The target was a DUF2937 family protein from an unclassified member of the Hyphomicrobiales, possibly a single domain of it.

Target sequence: MFRRTLFLAIALSGAIAASQLPEFTQQYAQRLGGAVDELKRVVQRFDADSVAVGEDRKSALTRLARSSDELARRQSSAMLINIARLDALQAQQAEMATTGPFGRIQAFLSDPDPDVAEATWNAFQPGVPATGEGAATGGAGFLVGGGLMAGIGRLFRRRPGLVAAR

The binder was a helical minibinder of 80 residues.

Starting design: DIEAVIEILELLIRFVEIIRRVLRRRIRRLRRAIRRSRDRRERRRLRRELRRAERQLKFAEAAREVFKAAKRAFEEELAQ

The predicted pose of the binder on its target:
Amino acid sequence: MFRRTLFLAIALSGAIAASQLPEFTQQYAQRLGGAVDELKRVVQRFDADSVAVGEDRKSALTRLARSSDELARRQSSAMLINIARLDALQAQQAEMATTGPFGRIQAFLSDPDPDVAEATWNAFQPGVPATGEGAATGGAGFLVGGGLMAGIGRLFRRRPGLVAAR
Amino acid sequence: DIEAVIEILELLIRFVEIIRRVLRRRIRRLRRAIRRSRDRRERRRLRRELRRAERQLKFAEAAREVFKAAKRAFEEELAQ
């Protein structure tokens, strides 16, 4: 009695939660692309400024890092952070671009950028109607959860000890 | 398929863990901003945002526990 109600509650909860993942991941990917584009611009400008004074990236960063001016040293550290973040975001963007919708969710879950994820969460507002992809994901989650529970209950109840069903 | 349900629950648990981390970071930043603010209107706005983030974190924590309990239940069904 309670078992059937619990199964339906679990299936409904799973379907609702699962329907949110593709839309969230899509919005994350859009914001990720914007963050990559902006970081590229910042790093490219630094490289161009370095070339203009006859240095490559490494030597320019070393020169700033060894300066007696604390602001110059802090700028070197900030640029190193920007370069590392750009590399990580580009790797994630490439991984997300080469997979289908469910593979994109896996790529997001493996190493999300916390600032991009926060911006996505603040804009997402859980419970907003899902896109077609969200509806498909939610439908699949509901069918898997509900179908599995119903199938187990029916097999256990209607065909106890059915040997021929091996 | 029980295995497919368990995999979906694992994805949901991982997603909720990410959201919990995001919300904890945001709550810490909001608390610092409130301590530093001298403007009464800004402080009231920050407190509203903090209460919203705290409610969202409580919901995420509850969702995590529900998904973990559901995953354990399906794993026990698979082991039988």
């Amino acid at each position: 009695m309670f078992r059937r109600t619990l199964f339906l509650a679990i299936a409904l909860s799973g379907a609702i939660a699962a329907s949110q993942l593709p839309e969230f991941t899509q919005q994350y990917a859009q914001r990720l692309g914007g963050a990559v584009d902006e970081l590229k611009r910042v790093v490219q400008r630094f490289d161009a400024d370095s070339v203009a004074v006859g240095e490559d990236r490494k030597s320019a960063l070393t020169r700033l890092a060894r300066s007696s001016d604390e602001l110059a040293r802090r700028q070197s550290s900030a640029m190193l952070i920007n370069i590392a973040r750009l590399d990580a975001l580009q790797a994630q963007q490439a991984e997300m671009a080469t997979t289908g919708p469910f593979g994109r969710i896996q790529a997001f879950l493996s190493d999300p950028d916390p600032d991009v994820a926060e911006a996505t969460w603040n804009a997402f507002q859980p419970g907003v109607p899902a896109t077609g992809e969200g509806a498909a994901t939610g439908g699949a989650g509901f069918l898997v959860g509900g179908g599995l529970m119903a199938g187990i209950g029916r097999l256990f109840r209607r065909r106890p000890g059915l040997v021929a069903a091996r | 398929d029980i295995e497919a349900v368990i995999e979906i629950l694992e994805l949901l648990i991982r997603f909720v863990e990410i959201i919990r981390r995001v919300l904890r970071r945001r709550i810490r930043r909001l608390r610092r901003a409130i301590r530093r603010s001298r403007d009464r209107r800004e402080r009231r706005r920050l407190r509203r945002e903090l209460r919203r983030a705290e409610r969202q974190l409580k919901f995420a924590e509850a969702a995590r526990e529900v998904f973990k309990a559901a995953k354990r239940a399906f794993e026990e069904e698979l082991a039988q």

The site on the target was mostly helical. It included a hydrophobic surface formed by A17, L21, F24, F108, L109, W121, F142 and M149, and a polar edge with D115, E118, N122 and Q125. All structures and binding outcomes here came from computation, and none was measured. Each variant was made from the baseline, the best design up to that point, and compared with it.

The first variant combined D1F and L12Y. Binder D1 had no lasting contact, while L12, in helix 1, rested against target A17. The variant was predicted to bind much more weakly. The tyrosine hydrogen-bonded to the target backbone at A17, A18 and L21, but the binder shifted, perhaps to accommodate the larger ring. New hydrogen bonds alone did not make a better design.

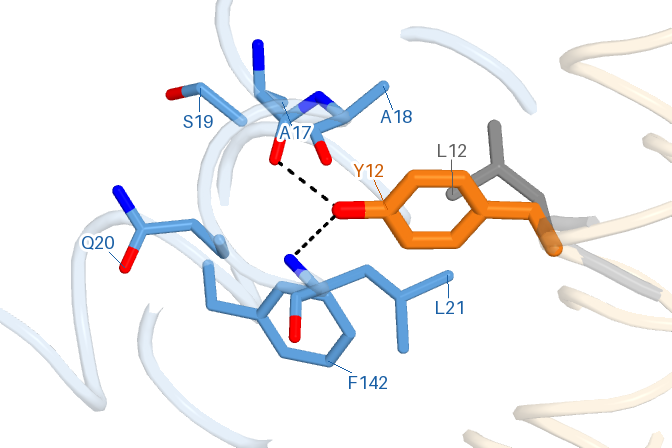
L12Y near target A17, A18 and L21, with the old side chain gray, the new one orange and target residues blue. These views use one predicted model apiece and draw its polar contacts as dashes; the discussion ignores those that don't recur across predictions.

L23K and R25V came next. Binder L23 only grazed target W121, whereas R25 lay against P114 and formed salt bridges with D115 and E118. The pair was predicted to be very harmful, and the binder could not be placed reliably. Valine cannot pair with those acids, a plausible cause, though the lysine may have contributed.

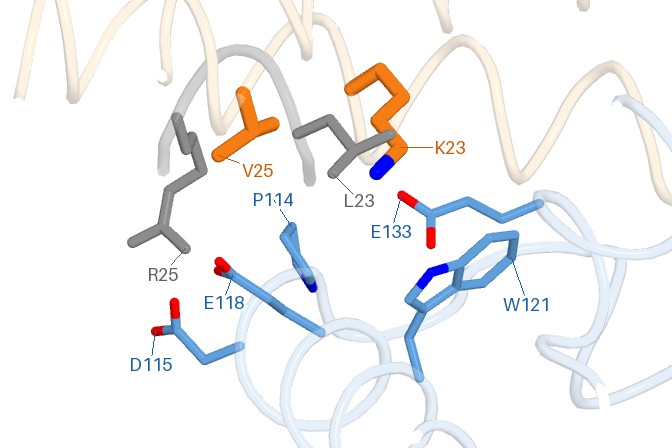
R25V and L23K with target P114, D115, E118 and W121.

F15V shrank a side chain nestled among target L21, F24 and F108, and R26E reversed a charge paired with target E118. Much weaker binding was predicted, with no trustworthy model of the complex. The valine probably left a hydrophobic gap, and the glutamate may have repelled E118.

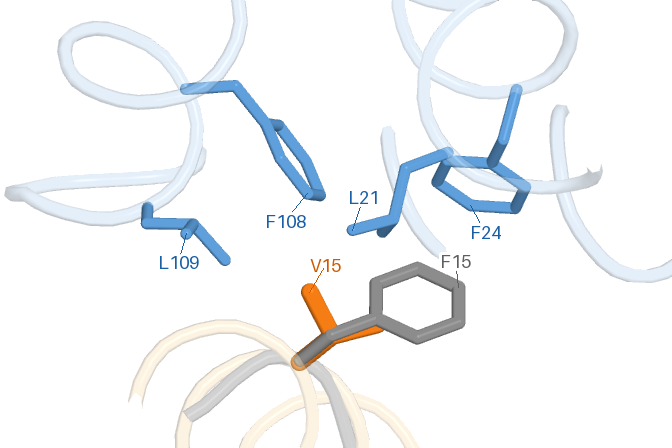
F15V with target L21, F24, F108 and L109.

D1E altered the binder's free end, while R29Q removed another salt bridge to target E118. This variant was predicted to bind more weakly. The binder moved, and its Q29 hardly reached E118. Since position 1 still touched nothing, the lost charge pair was the likelier cause.

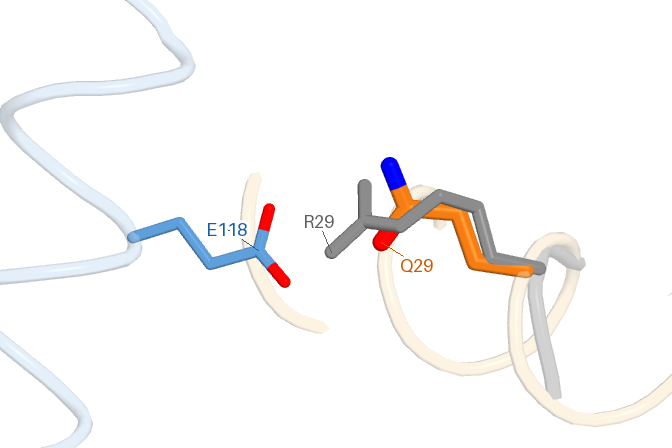
R29Q beside target E118.

R14A was then paired with F59Q. Binder R14 had hydrogen-bonded to target Q106 and leaned on L109, while F59, in helix 2, had no steady partner. The variant was predicted to bind more tightly and became the baseline. A14 kept the contact with target L109, Q59 reached target L143, and the binder settled so that its L12, F15 and V16 all met target F142. That extra hydrophobic burial may have outweighed the lost hydrogen bond, but neither mutation could be credited alone.

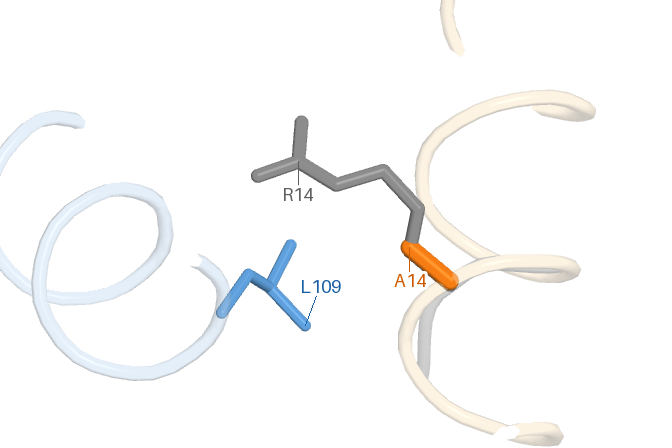
R14A beside target L109.

A62L and A63L enlarged neighboring residues in helix 2, where A62 had no lasting contact and A63 brushed target G146. Together they were predicted to be very harmful. Both leucines reached target M149, but the binder shifted and its L12 and F15 lost target F142. The added bulk seemed to pry helix 1 from its seat.

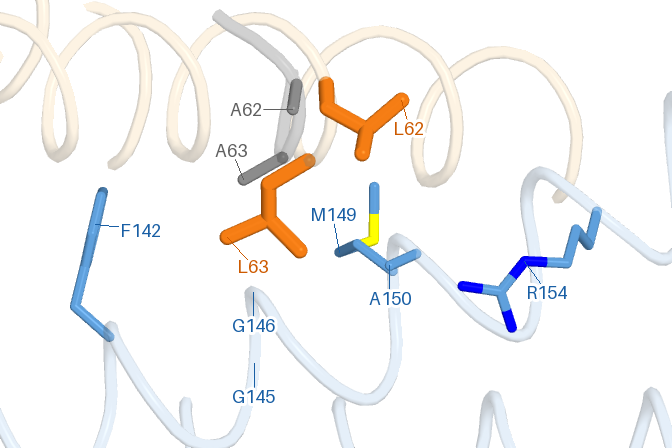
A63L and A62L with target F142, G146 and M149.

F15M and I19V both changed helix 1. Binder F15 now touched target L21, F24, F108, L109, W121 and F142, and I19 lay against W121. The variant was predicted to bind far more weakly, and its position on the target was uncertain. A flexible methionine and a shorter valine probably filled this surface less well.

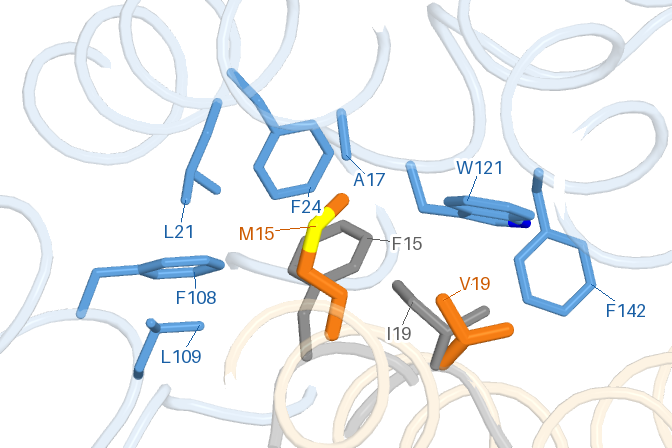
F15M and I19V among target L21, F24, F108, W121 and F142.

F15L changed the same phenylalanine, alongside V16F at a residue touching target F142. The prediction was for much weaker binding. L15 kept most of its neighbors but lost target W121, and F16 stayed against F142. Binder L12 lost that F142 contact, and Q56 lost its hydrogen bond to W121. Leucine may have been too small, or the new ring may have crowded the interface.

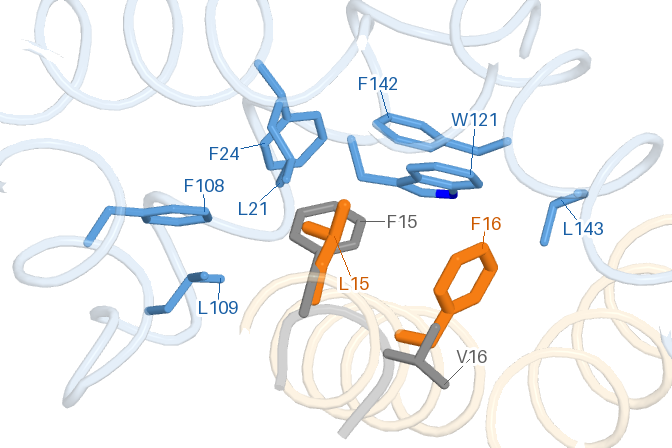
F15L and V16F among target L21, F108, W121 and F142.

I19V, at the contact with target W121, was next combined with E77K. Binder E77 had formed a salt bridge with target R3 and touched F7. This pair was predicted to be very harmful. V19 still met W121, but K77 made no lasting contact, and the binder's R26 and Q56 lost their polar links to target E118 and W121. Repulsion between K77 and R3 was one possible cause, and looser packing at position 19 another.

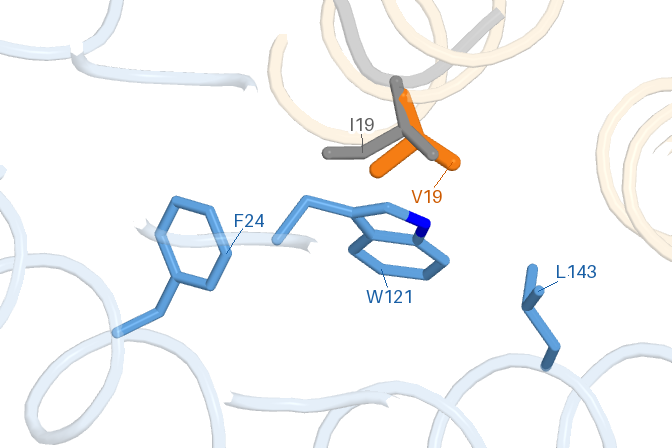
I19V with target F24, W121 and L143.

R26K replaced an arginine salt-bridged to target E118, and A60V enlarged a residue that skimmed target L143. Tighter binding was predicted, and both mutations were carried into the baseline. K26 still lay against E118 but traded the salt bridge for a hydrogen bond to target N122, while V60 just grazed W121. Lysine may have suited this polar edge better, though the contacts did not clearly explain the gain.

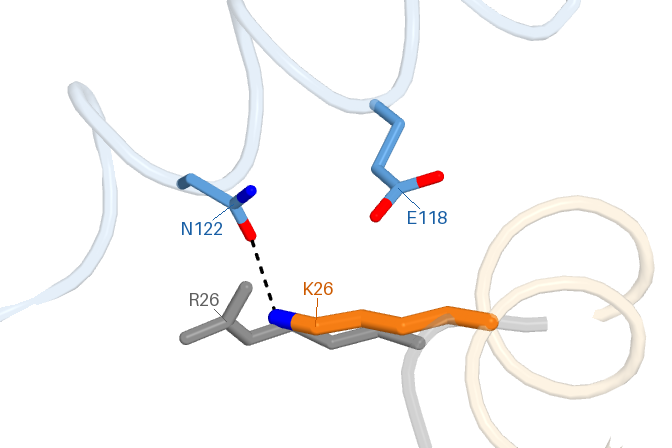
R26K with target E118 and N122.

Q56D and A70L followed. Binder Q56 hydrogen-bonded to target W121 and rested on Q125, while A70 scarcely met target I10. The variant was predicted to bind more weakly. D56 bonded to Q125 instead of W121, L70 reached target M149, and binder L12 lost target G14. Aspartate may have been too short to keep the tryptophan bond.

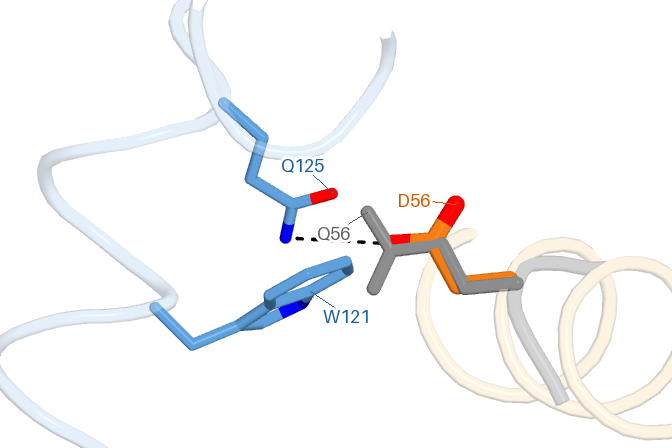
Q56D with target W121 and Q125.

L11M changed a residue in faint contact with target L21, I105, Q106 and L109, and V66G removed a side chain resting on target M149 and A150. The pair was predicted to be harmless but no improvement, so the baseline stayed. M11 sat more firmly against L21 and I105, while G66 nearly lost its neighbors. A gain and a loss may have cancelled, or neither mattered much.

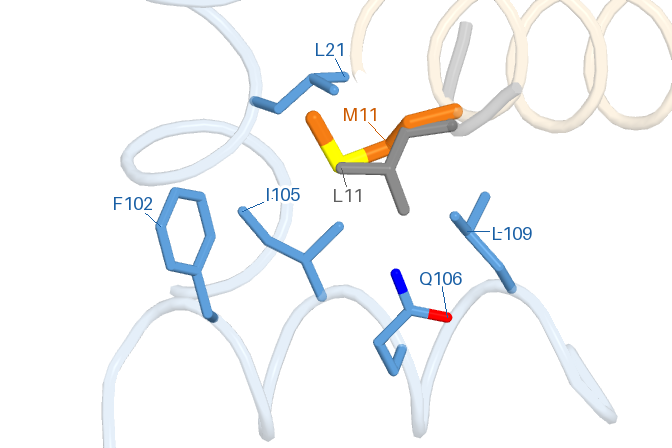
L11M with target L21, I105, Q106 and L109.

I18W was combined with A70L, again at the residue near target I10. Binder I18 had fitted against target F108, L109 and P112. The variant was predicted to bind much more weakly, and no dependable complex emerged. Because A70L had appeared in a milder setback, an oversized tryptophan was the stronger suspect.

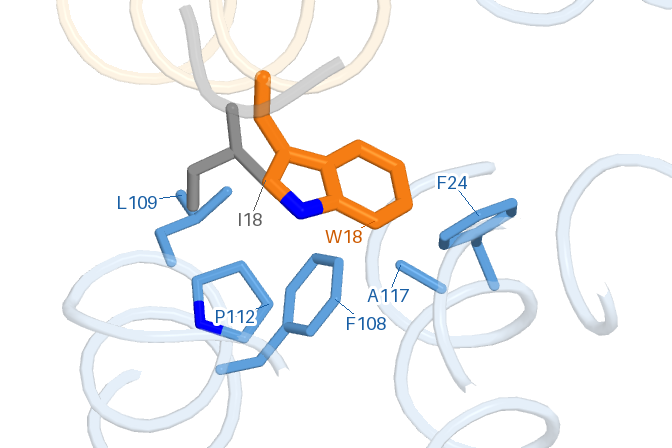
I18W with target F108, L109 and P112.

A14R restored the arginine beside target L109, and F67W enlarged a ring touching target M149. Predicted binding was about the same, and neither was kept. R14 regained its hydrogen bond to target Q106, while W67 bonded to target S13 and lay against G14 and A17. This suggested that alanine at binder position 14 was not essential.

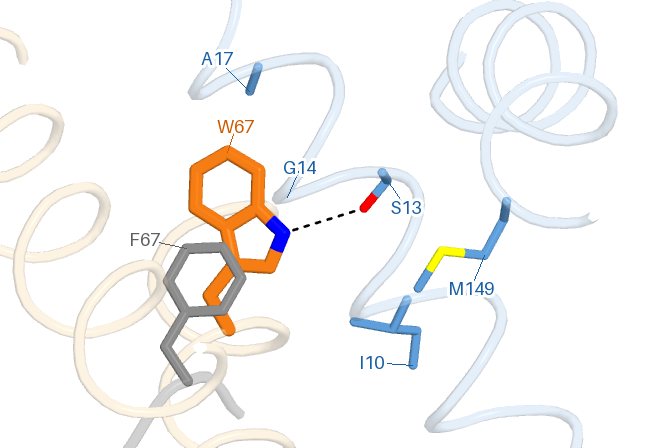
F67W with target S13, G14, A17 and M149.

V22K put a long, charged side chain where valine had sat against target E118, and R52N changed a residue that brushed target Q125. These mutations were predicted to be very harmful, leaving the binder without a reliable placement. Despite the nearby acids, position 22 may have been too enclosed for lysine.

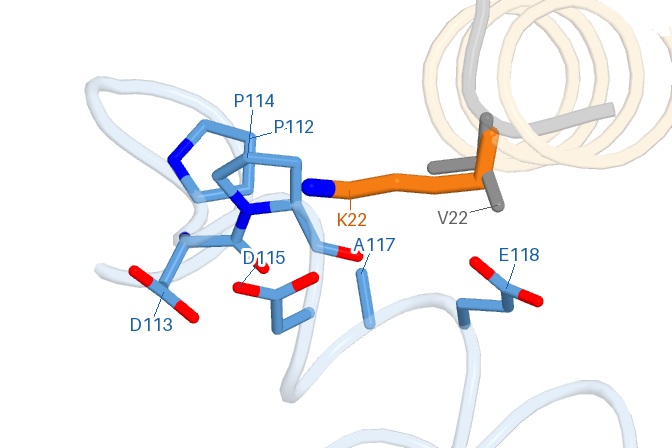
V22K with target D115, A117 and E118.

L11M and F67W were then tried together, replacing the leucine loosely near target L21 and the phenylalanine on target M149. They were predicted to be harmless, with no real gain, and the baseline stood. M11 again met target L21 and I105, and W67 touched target G14, A17 and M149, while binder F74 lost target F7. Both positions appeared to tolerate another hydrophobic side chain.

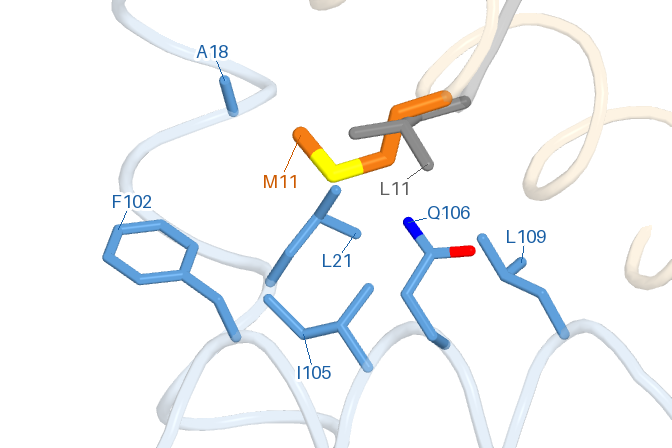
L11M with target L21, I105 and L109.

R29M removed a salt bridge to target E118, and Q56N shortened the residue touching target W121 and Q125. The variant was predicted to bind far more weakly. M29 found no steady partner, and N56 hardly reached either of its neighbors. Binder K26 left target N122 to pair with E118, while R25 lost its own bridge to that acid. The polar network seemed to depend on both charge and reach.

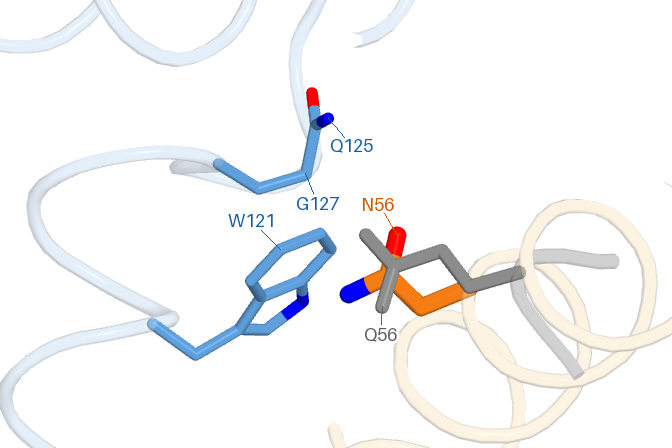
Q56N with target W121 and Q125.

I18R and V22S made two nonpolar residues polar, one lying against target F108, L109 and P112, the other against E118. Much weaker binding was predicted, and the complex could not be modelled with confidence. Burying an arginine on a hydrophobic patch was probably costly, and serine offered less surface than valine.

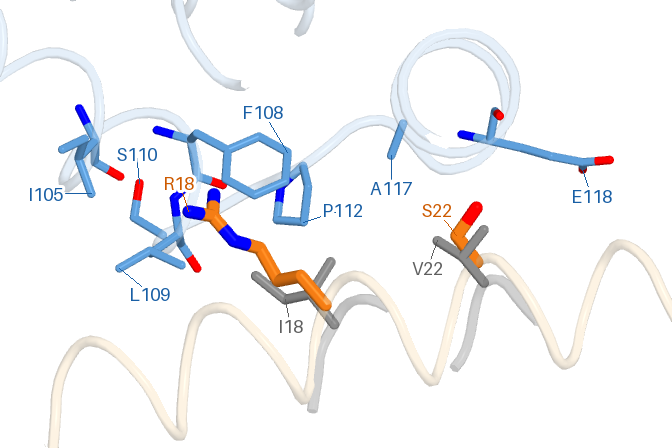
I18R and V22S with target F108, L109, P112 and E118.

The best design overall carried R14A, F59Q, R26K and A60V. It was predicted to bind more tightly than the starting design, with a confidently modelled interface.

Final design: DIEAVIEILELLIAFVEIIRRVLRRKIRRLRRAIRRSRDRRERRRLRRELRRAERQLKQVEAAREVFKAAKRAFEEELAQ

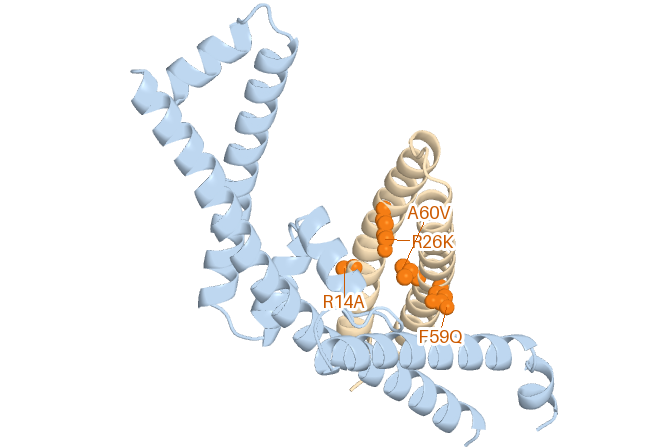
The final complex, with the target pale blue, the binder pale orange and side chains that differ from the start as orange spheres.

Because mutations came in pairs, the lessons for single positions remained inferences. The predictions favored a closely fitted hydrophobic face on binder helix 1: phenylalanine at 15 among target L21, F24, F108 and F142, leucine at 12 against A17, isoleucine at 18 against F108, L109 and P112, isoleucine at 19 against W121, and valine at 22 against E118. At the polar edge, they favored binder arginines at 25 and 29 facing the target's acidic patch, lysine at 26 reaching target N122, and a full-length glutamine at 56 for target W121. Binder positions 11, 14, 66 and 67 appeared more forgiving. The changes to avoid were shrinking binder F15 or I19, adding bulk at 12, 18, 62 or 63, making 18 or 22 polar, and removing or reversing the charges that faced the target's D115, E118 and R3.